How can a binder cover oily side chains without stranding the charged and polar groups among them? That is the problem posed by this site on an ImpA family type VI secretion system protein from Pseudomonadota, where helices and loops mix leucines and aromatic rings with arginine, histidine and acidic residues. The binder is a nanobody. Every structure and binding effect described here is computed rather than measured.

Target sequence: MDTDTLLAPVDADNPCGDNLEYDADFLAMEQAATGKAEQQFGSTIIPEEAPDWVQVERLATSLLTRTKDLRVMLYLTRAWTQLRGLPGYADGLTLVHQSMTRYWDTLQPPLEF

Starting nanobody: EVQLAESGGGLVEPGGSLRLSCAASGRGFSRYIFGWGRQAPGKQRELVATIFTDGTAAYVDSVKGRFTISRDNAKNTVYLQMNSLKPEDTAVYYCNAFRLNENGKLDNSWGQGTQVTVSS

The two are predicted to dock like this:
Amino acid sequence: MDTDTLLAPVDADNPCGDNLEYDADFLAMEQAATGKAEQQFGSTIIPEEAPDWVQVERLATSLLTRTKDLRVMLYLTRAWTQLRGLPGYADGLTLVHQSMTRYWDTLQPPLEF
Amino acid sequence: EVQLAESGGGLVEPGGSLRLSCAASGRGFSRYIFGWGRQAPGKQRELVATIFTDGTAAYVDSVKGRFTISRDNAKNTVYLQMNSLKPEDTAVYYCNAFRLNENGKLDNSWGQGTQVTVSS
């Protein structure tokens, strides 16, 4: 999904959609970006899991069809940087800057005083 | 969390120049994206320029070629050099900083603003 598609408004009357902070996909995106540390319960070892940047990209691009949210865009920028290097980073910066330019008043979360 | 203090505003004639400074205090200056926004009387605050953690800058069309944003990580300071000023640039200018924190929340801060007046 290219940056032009991700910049399209969610809805004509609500261009940035709603705050999806507690949406299952948002939570899954956060978890995928964090991974899991190794855990041990007696003799059982649950191994660590590294961040899953492919999953972060998938969830972030899906979320951006329902919300224009800086947190999601920053996670997507991290994922694109890891997966694509400098071209991915450049696309992420474009997405952030253009979103702030177009949706300053309605962007999620609000950039409050 | 970072705290921001702007300075360098003033009264200037059309065509003149000013340099705004934003001193940041707190931890993690190098991890923040910084920007300058402005608010003219009776208008909503609008973005002017953004500078990313690697120093890459982006501008809104109305200031391209006239304004330059920069950052000095050693001095924890962000600058806005404003050249060829027009009456339309009259506003209170605010420094902004944001990043994702360790908890995945948006860490967002604004300064108190500095007045720029461009008048004959």
């Amino acid at each position: 999904m290219d940056t032009d598609t991700l910049l399209a408004p969610v809805d004509a009357d609500n261009p940035c959609g709603d705050n999806l902070e507690y949406d299952a996909d948002f939570l899954a995106m956060e978890q995928a970006a964090t991974g899991k540390a190794e855990q041990q319960f007696g003799s059982t070892i649950i191994p660590e899991e590294a961040p899953d940047w492919v999953q972060v990209e998938r969830l972030a691009t899906s979320l951006l069809t329902r919300t224009k949210d800086l947190r999601v865009m920053l996670y997507l920028t991290r994922a694109w940087t890891q997966l694509r290097g400098l071209p991915g980073y450049a696309d992420g910066l474009t997405l952030v800057h253009q979103s702030m330019t177009r949706y300053w008043d309605t962007l999620q979360p609000p950039l409050e005083f | 969390e970072v705290q921001l203090a702007e300075s360098g505003g003033g009264l200037v004639e059309p065509g003149g120049s000013l340099r705004l400074s934003c001193a940041a205090s707190g931890r993690g200056f190098s991890r923040y994206i910084f920007g300058w926004g402005r608010q003219a009387p009776g208008k909503q605050r609008e973005l002017v320029a953004t500078i990313f953690t690697d120093g890459t800058a982006a501008y809104v069309d109305s200031v391209k070629g006239r304004f330059t944003i920069s950052r000095d990580n050693a001095k924890n300071t962000v600058y806005l050099q404003m050249n060829s000023l027009k009456p339309e640039d009259t506003a209170v200018y605010y420094c902004n900083a944001f990043r994702l924190n360790e908890n995945g929340k948006l860490d967002n801060s604004w300064g108190q603003g500095t007045q720029v007046t461009v008048s004959s």

Numbering is sequential along each chain, not by an antibody scheme. Edits always belong to the binder, and each mutant is built on and compared with the incumbent, the best design so far.

## Mutant 1

In CDR2, Thr56 rests on target Leu93 and Ala58 on target His97. How do p.Thr56Val and p.Ala58Leu alter recognition?

Prediction: Recognition is essentially unchanged, and the starting design stays. Val56 keeps its contact, Leu58 reaches both target residues, and framework Gln44 gains a hydrogen bond to target Asp105. These additions bring no evident benefit.

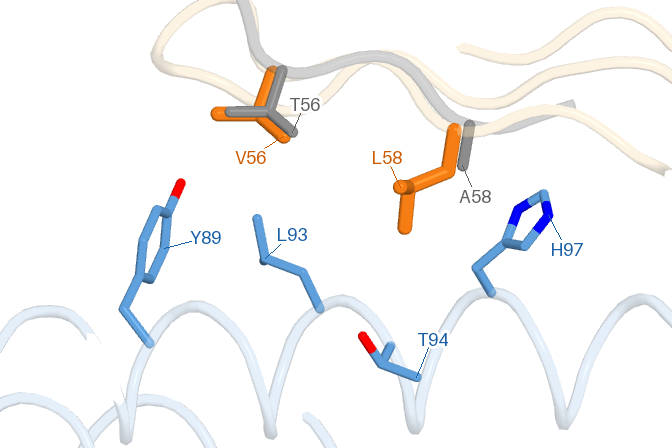
Edits p.Thr56Val and p.Ala58Leu near target Leu93 and His97, with old side chains gray, new ones orange and target residues blue. Each close-up shows one of several predicted models, with close polar atoms joined by dashes; a bond that most other predictions lack is treated as absent in the text.

## Mutant 2

In CDR3, Lys105 forms a salt bridge with target Glu21, while Leu106 lies against target Leu70, Arg71 and Pro109. Is the version with p.Lys105Glu and p.Leu106Gly a better binder?

Prediction: No, a far poorer one, with no reliable placement on the target. Glycine removes a sizeable nonpolar side chain, a plausible cost, although the charge reversal cannot be assessed separately here.

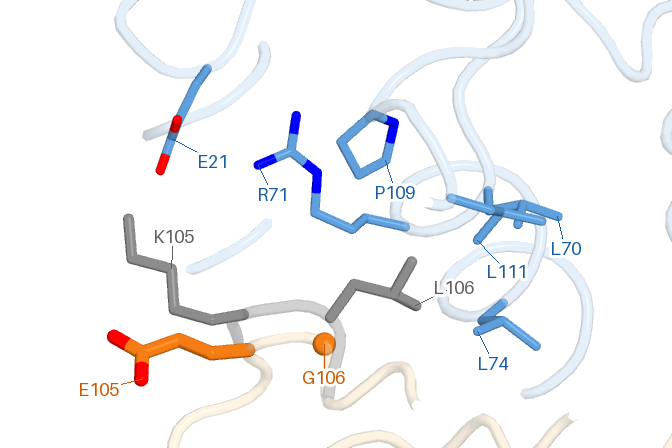
Edits p.Lys105Glu and p.Leu106Gly overlaid on the incumbent's pose, near target Glu21, Leu70 and Arg71.

## Mutant 3

CDR3's Phe98 touches target Leu74 and Met100, and Leu106 meets target Leu70, Arg71 and Pro109. Which way does affinity move with p.Phe98Tyr and p.Leu106Arg?

Prediction: Sharply downward, and the binding arrangement becomes uncertain. Both edits bring polarity to oily contacts, and Arg106 might also repel target Arg71.

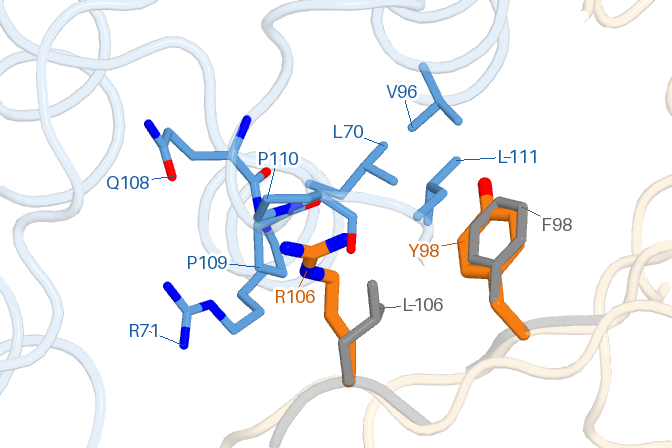
Edits p.Phe98Tyr and p.Leu106Arg overlaid on the incumbent's pose, near target Leu70, Arg71 and Val96.

## Mutant 4

CDR3's Gly104 grazes target Glu30, Arg71 and Tyr75. Binder Asn108 touches target Leu111 and hydrogen-bonds to the backbone of target Glu112. How does the mutant with p.Gly104Ile and p.Asn108Val stack up?

Prediction: Far behind the incumbent, without a dependable docked structure. The loop may need glycine's smallness or flexibility, and valine's side chain cannot hydrogen-bond.

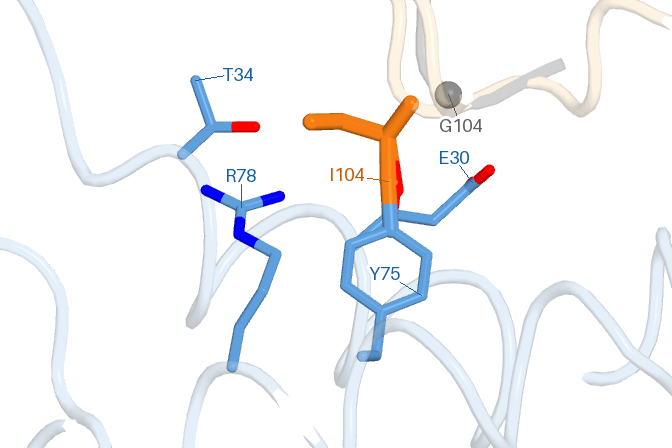
Edit p.Gly104Ile near target Glu30, Tyr75 and Arg78.

## Mutant 5

In CDR2, Phe52 covers target Leu93 and Val96, while Thr53 brushes target Tyr89. What is the likely effect of p.Phe52Tyr and p.Thr53Asn?

Prediction: A loss in binding. Tyr52 keeps Leu93 but loses Val96, and Asn53 remains marginal. The added hydroxyl may suit this nonpolar patch poorly.

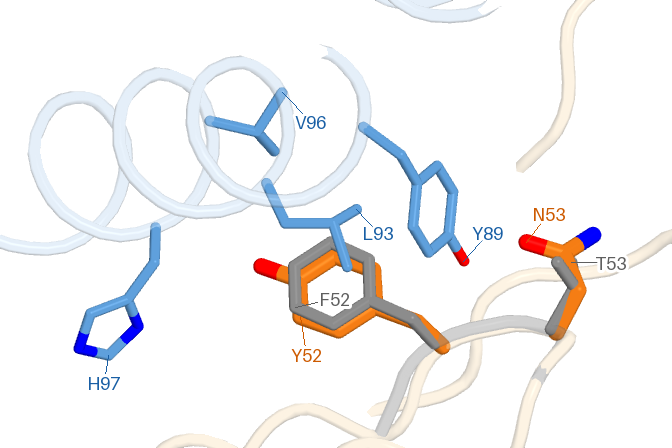
Edits p.Phe52Tyr and p.Thr53Asn near target Tyr89, Leu93 and Val96.

## Mutant 6

Phe52 sits on target Leu93 and Val96, and Gly104 skims target Glu30, Arg71 and Tyr75. How do p.Phe52Tyr and p.Gly104Arg alter recognition?

Prediction: Recognition worsens greatly, and no convincing complex emerges. The drop exceeds that of the previous tyrosine mutant, suggesting that a bulky residue at binder position 104 adds trouble.

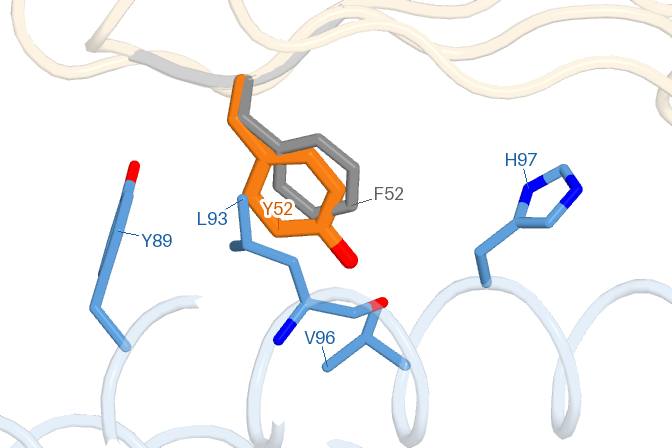
Edit p.Phe52Tyr overlaid on the incumbent's pose, near target Leu93 and Val96.

## Mutant 7

CDR3's Leu100 contacts target Arg71, Leu74 and Tyr75, while Phe52 meets target Leu93 and Val96. Do p.Phe52Tyr and p.Leu100Val make a better binder?

Prediction: No, a much poorer one, whose position is unresolved. Valine's shorter reach may compound a cost from the tyrosine.

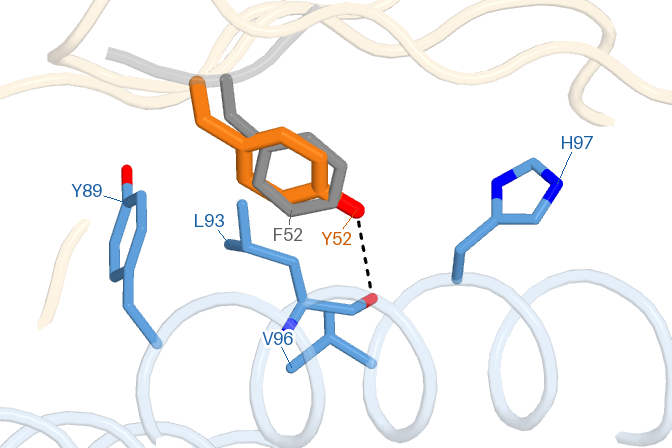
Edit p.Phe52Tyr near target Tyr89, Leu93, Val96 and His97.

## Mutant 8

In CDR2, Thr50 lightly touches target His97 and Ala58 rests against it. Which way does affinity move with p.Thr50Gln and p.Ala58His?

Prediction: Steeply downward, with no trustworthy fit. Two larger polar side chains may crowd the same histidine.

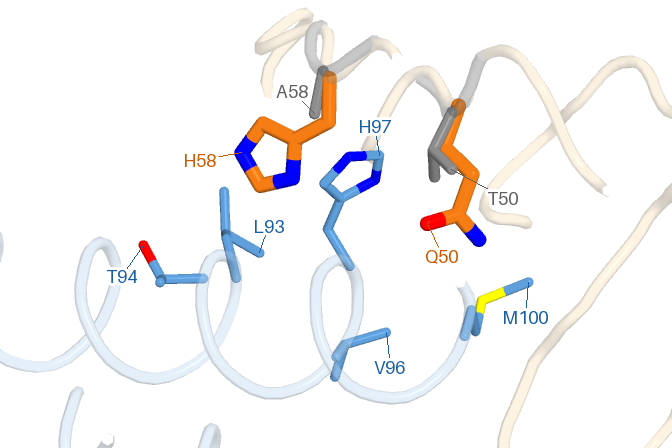
Edits p.Thr50Gln and p.Ala58His overlaid on the incumbent's pose, near target Leu93 and His97.

## Mutant 9

CDR2's Asp54 lies against target Tyr89 and hydrogen-bonds to it, while Tyr59 makes a backbone hydrogen bond to target His97. How does the mutant with p.Asp54Leu and p.Tyr59Phe stack up?

Prediction: Ahead, so it becomes the incumbent and both edits carry forward. Leu54 rests on Tyr89, now with a backbone hydrogen bond, and Phe59 retains the bond to His97. Leucine may be easier than a charged carboxylate to bury against the ring, though neither edit is tested alone.

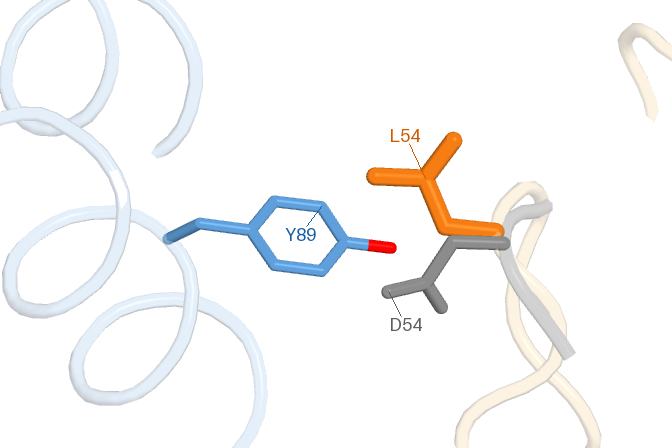
Edit p.Asp54Leu beside target Tyr89.

## Mutant 10

Leu100 now contacts target Arg71, Leu74, Tyr75 and Arg78, while Lys105 only grazes target Glu21 and Arg71. What is the likely effect of p.Leu100Tyr and p.Lys105Asp?

Prediction: A large loss in binding, leaving the complex poorly defined. Tyrosine may be too bulky for leucine's place, and aspartate's share is unknown.

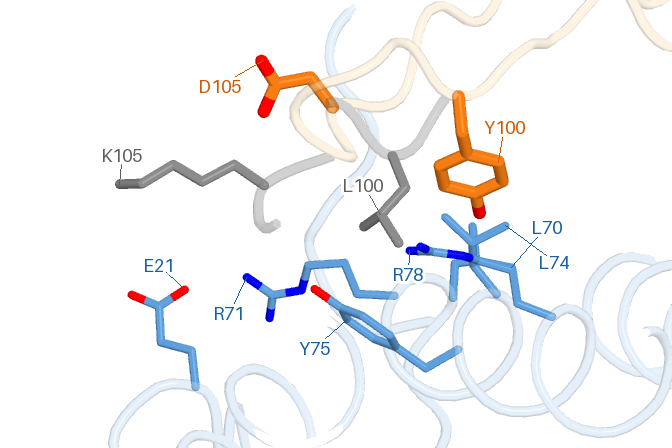
Edits p.Leu100Tyr and p.Lys105Asp near target Glu21, Arg71, Leu74 and Tyr75.

## Mutant 11

Ala58 touches target His97, and Lys105 lies at the fringe of target Glu21 and Arg71. How do p.Ala58Leu and p.Lys105Glu alter recognition?

Prediction: Recognition improves, and both edits enter the new incumbent. Leu58 spans target Leu93 and His97, while Glu105 has no lasting contact. Binder Leu47 gains contact with His97, Thr50 hydrogen-bonds to it, and Val60 reaches target Thr101. Backbone hydrogen bonds from Arg45 to target Trp104 and from Leu54 to target Tyr89 disappear.

A closer fit around His97 may explain the gain, but Leu58 brings none in mutant 1, so its partner edit or the altered background probably matters. Tolerance of Glu105 here also points toward Gly106 as the problem in mutant 2.

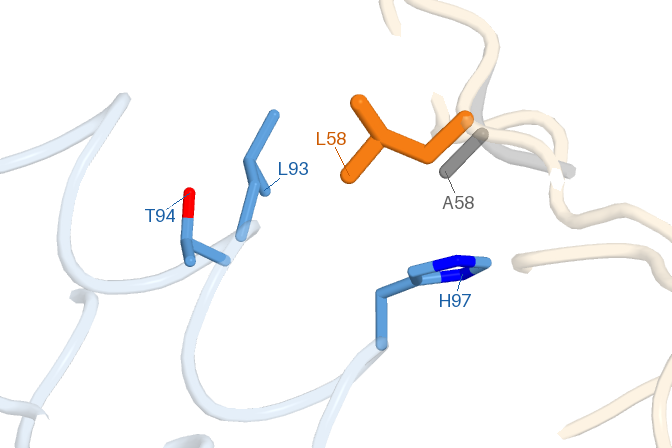
Edit p.Ala58Leu near target Leu93, Thr94 and His97.

## Mutant 12

Leu58 bridges target Leu93 and His97, and Leu100 meets target Arg71, Leu74, Tyr75 and Arg78. Is the version with p.Leu58Tyr and p.Leu100Val a better binder?

Prediction: No, it is far poorer. Tyr58 adds target Thr94, but Val100 loses Arg78, and binder Leu47 and Thr50 lose their hold on His97. Binder Arg45 trades packing on target Trp104 for a backbone hydrogen bond. The ring may disturb the histidine's surroundings while valine underfills its site.

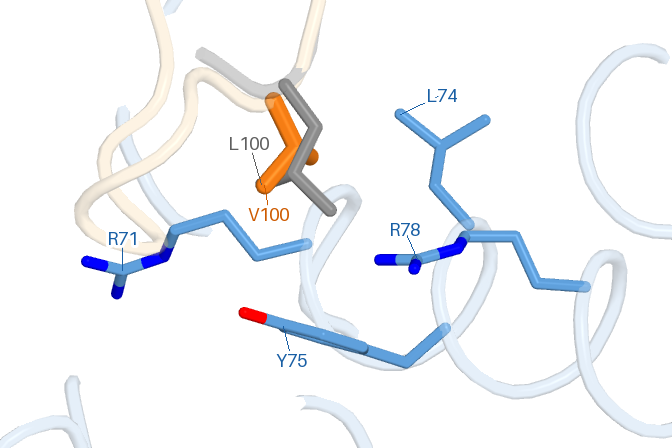
Edit p.Leu100Val near target Arg71, Leu74, Tyr75 and Arg78.

## Mutant 13

Thr50 hydrogen-bonds to target His97, and Phe52 covers target Leu93 and Val96. Which way does affinity move with p.Thr50Ala and p.Phe52Met?

Prediction: Far downward, with no credible binding geometry. Alanine lacks the bonding hydroxyl, and flexible methionine may substitute poorly for a flat ring.

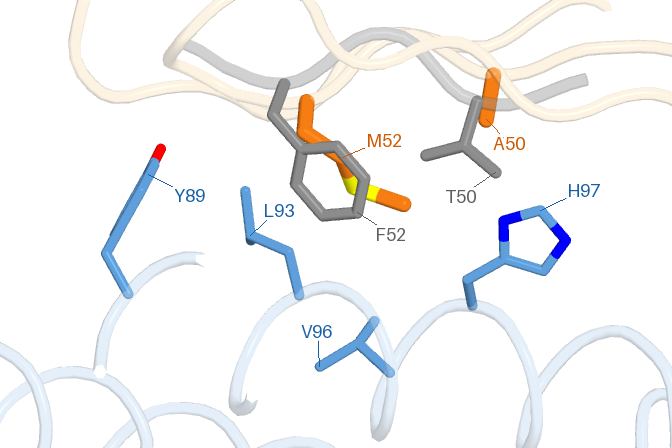
Edits p.Thr50Ala and p.Phe52Met near target Leu93, Val96 and His97.

## Mutant 14

Thr56 touches target Leu93, and Asn108 now simply rests on target Leu111. How does the mutant with p.Thr56Val and p.Asn108Ser stack up?

Prediction: Roughly level, so the incumbent stays. Val56 preserves its contact, while Ser108 scarcely reaches Leu111. Neither the threonine hydroxyl nor asparagine's full length appears essential.

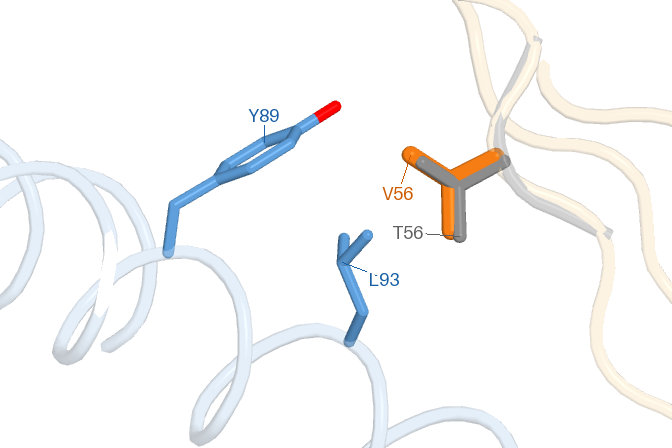
Edit p.Thr56Val near target Tyr89 and Leu93.

## Mutant 15

Thr50 bonds to target His97, beside Phe52 on target Leu93 and Val96. What is the likely effect of p.Thr50Val and p.Phe52Ile?

Prediction: A heavy loss in binding, and the docking is again uncertain. Valine matches threonine's shape without its hydroxyl, and isoleucine is oily but not aromatic, so hydrophobicity alone seems insufficient for this pair.

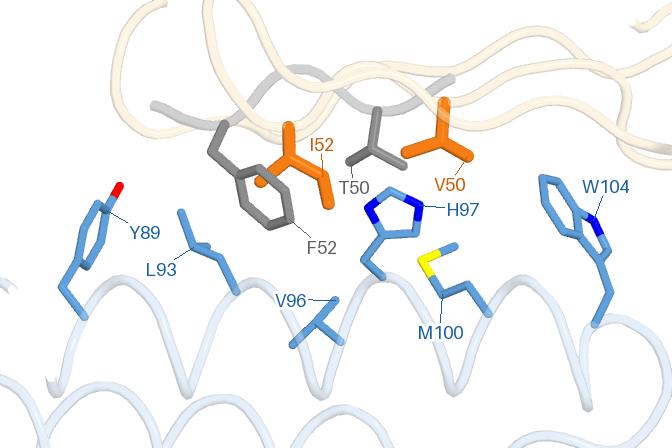
Edits p.Thr50Val and p.Phe52Ile near target Leu93, Val96 and His97.

## Mutant 16

Phe59 makes a backbone hydrogen bond to target His97, and Phe98 contacts target Leu74, Val96 and Met100. How do p.Phe59Tyr and p.Phe98Ile alter recognition?

Prediction: Recognition worsens greatly. Tyr59 keeps the bond, and Arg45 gains a backbone hydrogen bond to target Trp104. Ile98 retains Met100 and reaches target Leu111 but loses Leu74 and Val96. The missing ring is the likelier cause, although the return to Tyr59 may contribute.

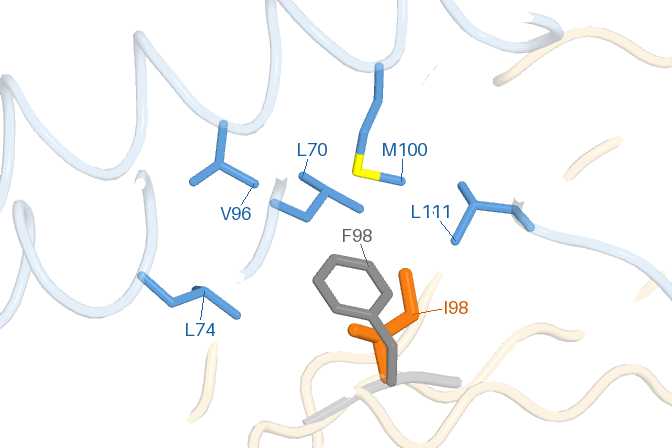
Edit p.Phe98Ile near target Leu74, Val96, Met100 and Leu111.

## What does this target want?

The best design overall is mutant 11, carrying p.Asp54Leu, p.Ala58Leu, p.Tyr59Phe and p.Lys105Glu. It is predicted to bind far better than the start, with moderate confidence in the modelled interface.

Final sequence: EVQLAESGGGLVEPGGSLRLSCAASGRGFSRYIFGWGRQAPGKQRELVATIFTLGTALFVDSVKGRFTISRDNAKNTVYLQMNSLKPEDTAVYYCNAFRLNENGELDNSWGQGTQVTVSS

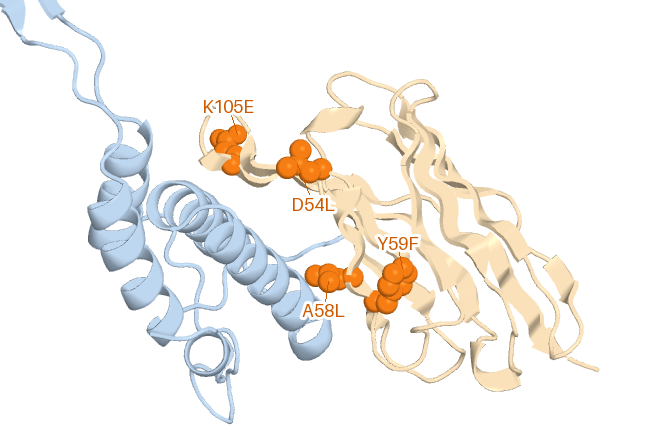
The whole final complex, with the target pale blue, the binder pale orange and side chains that differ from the start as orange spheres.

Because edits come in pairs, individual preferences remain inferences. In CDR2, the predictions favor Phe52 over target Leu93 and Val96, Leu54 against target Tyr89, and Thr50, Leu58 and Phe59 around target His97, with threonine supplying a hydroxyl. In CDR3, they favor Phe98 among target Leu74, Val96 and Met100, Leu100 beside target Tyr75 and Arg78, and Leu106 against target Leu70, Arg71 and Pro109. Framework Arg45, Leu47, Tyr94 and Trp110, never edited, together cover target Trp104 and Phe113.

Binder position 56 appears to accept threonine or valine, 108 asparagine or serine, and 105 needs no salt bridge. The predictions argue against enlarging Gly104, replacing Thr50, resizing Leu100, stripping or charging Leu106, and exchanging Phe52 or Phe98, even for tyrosine.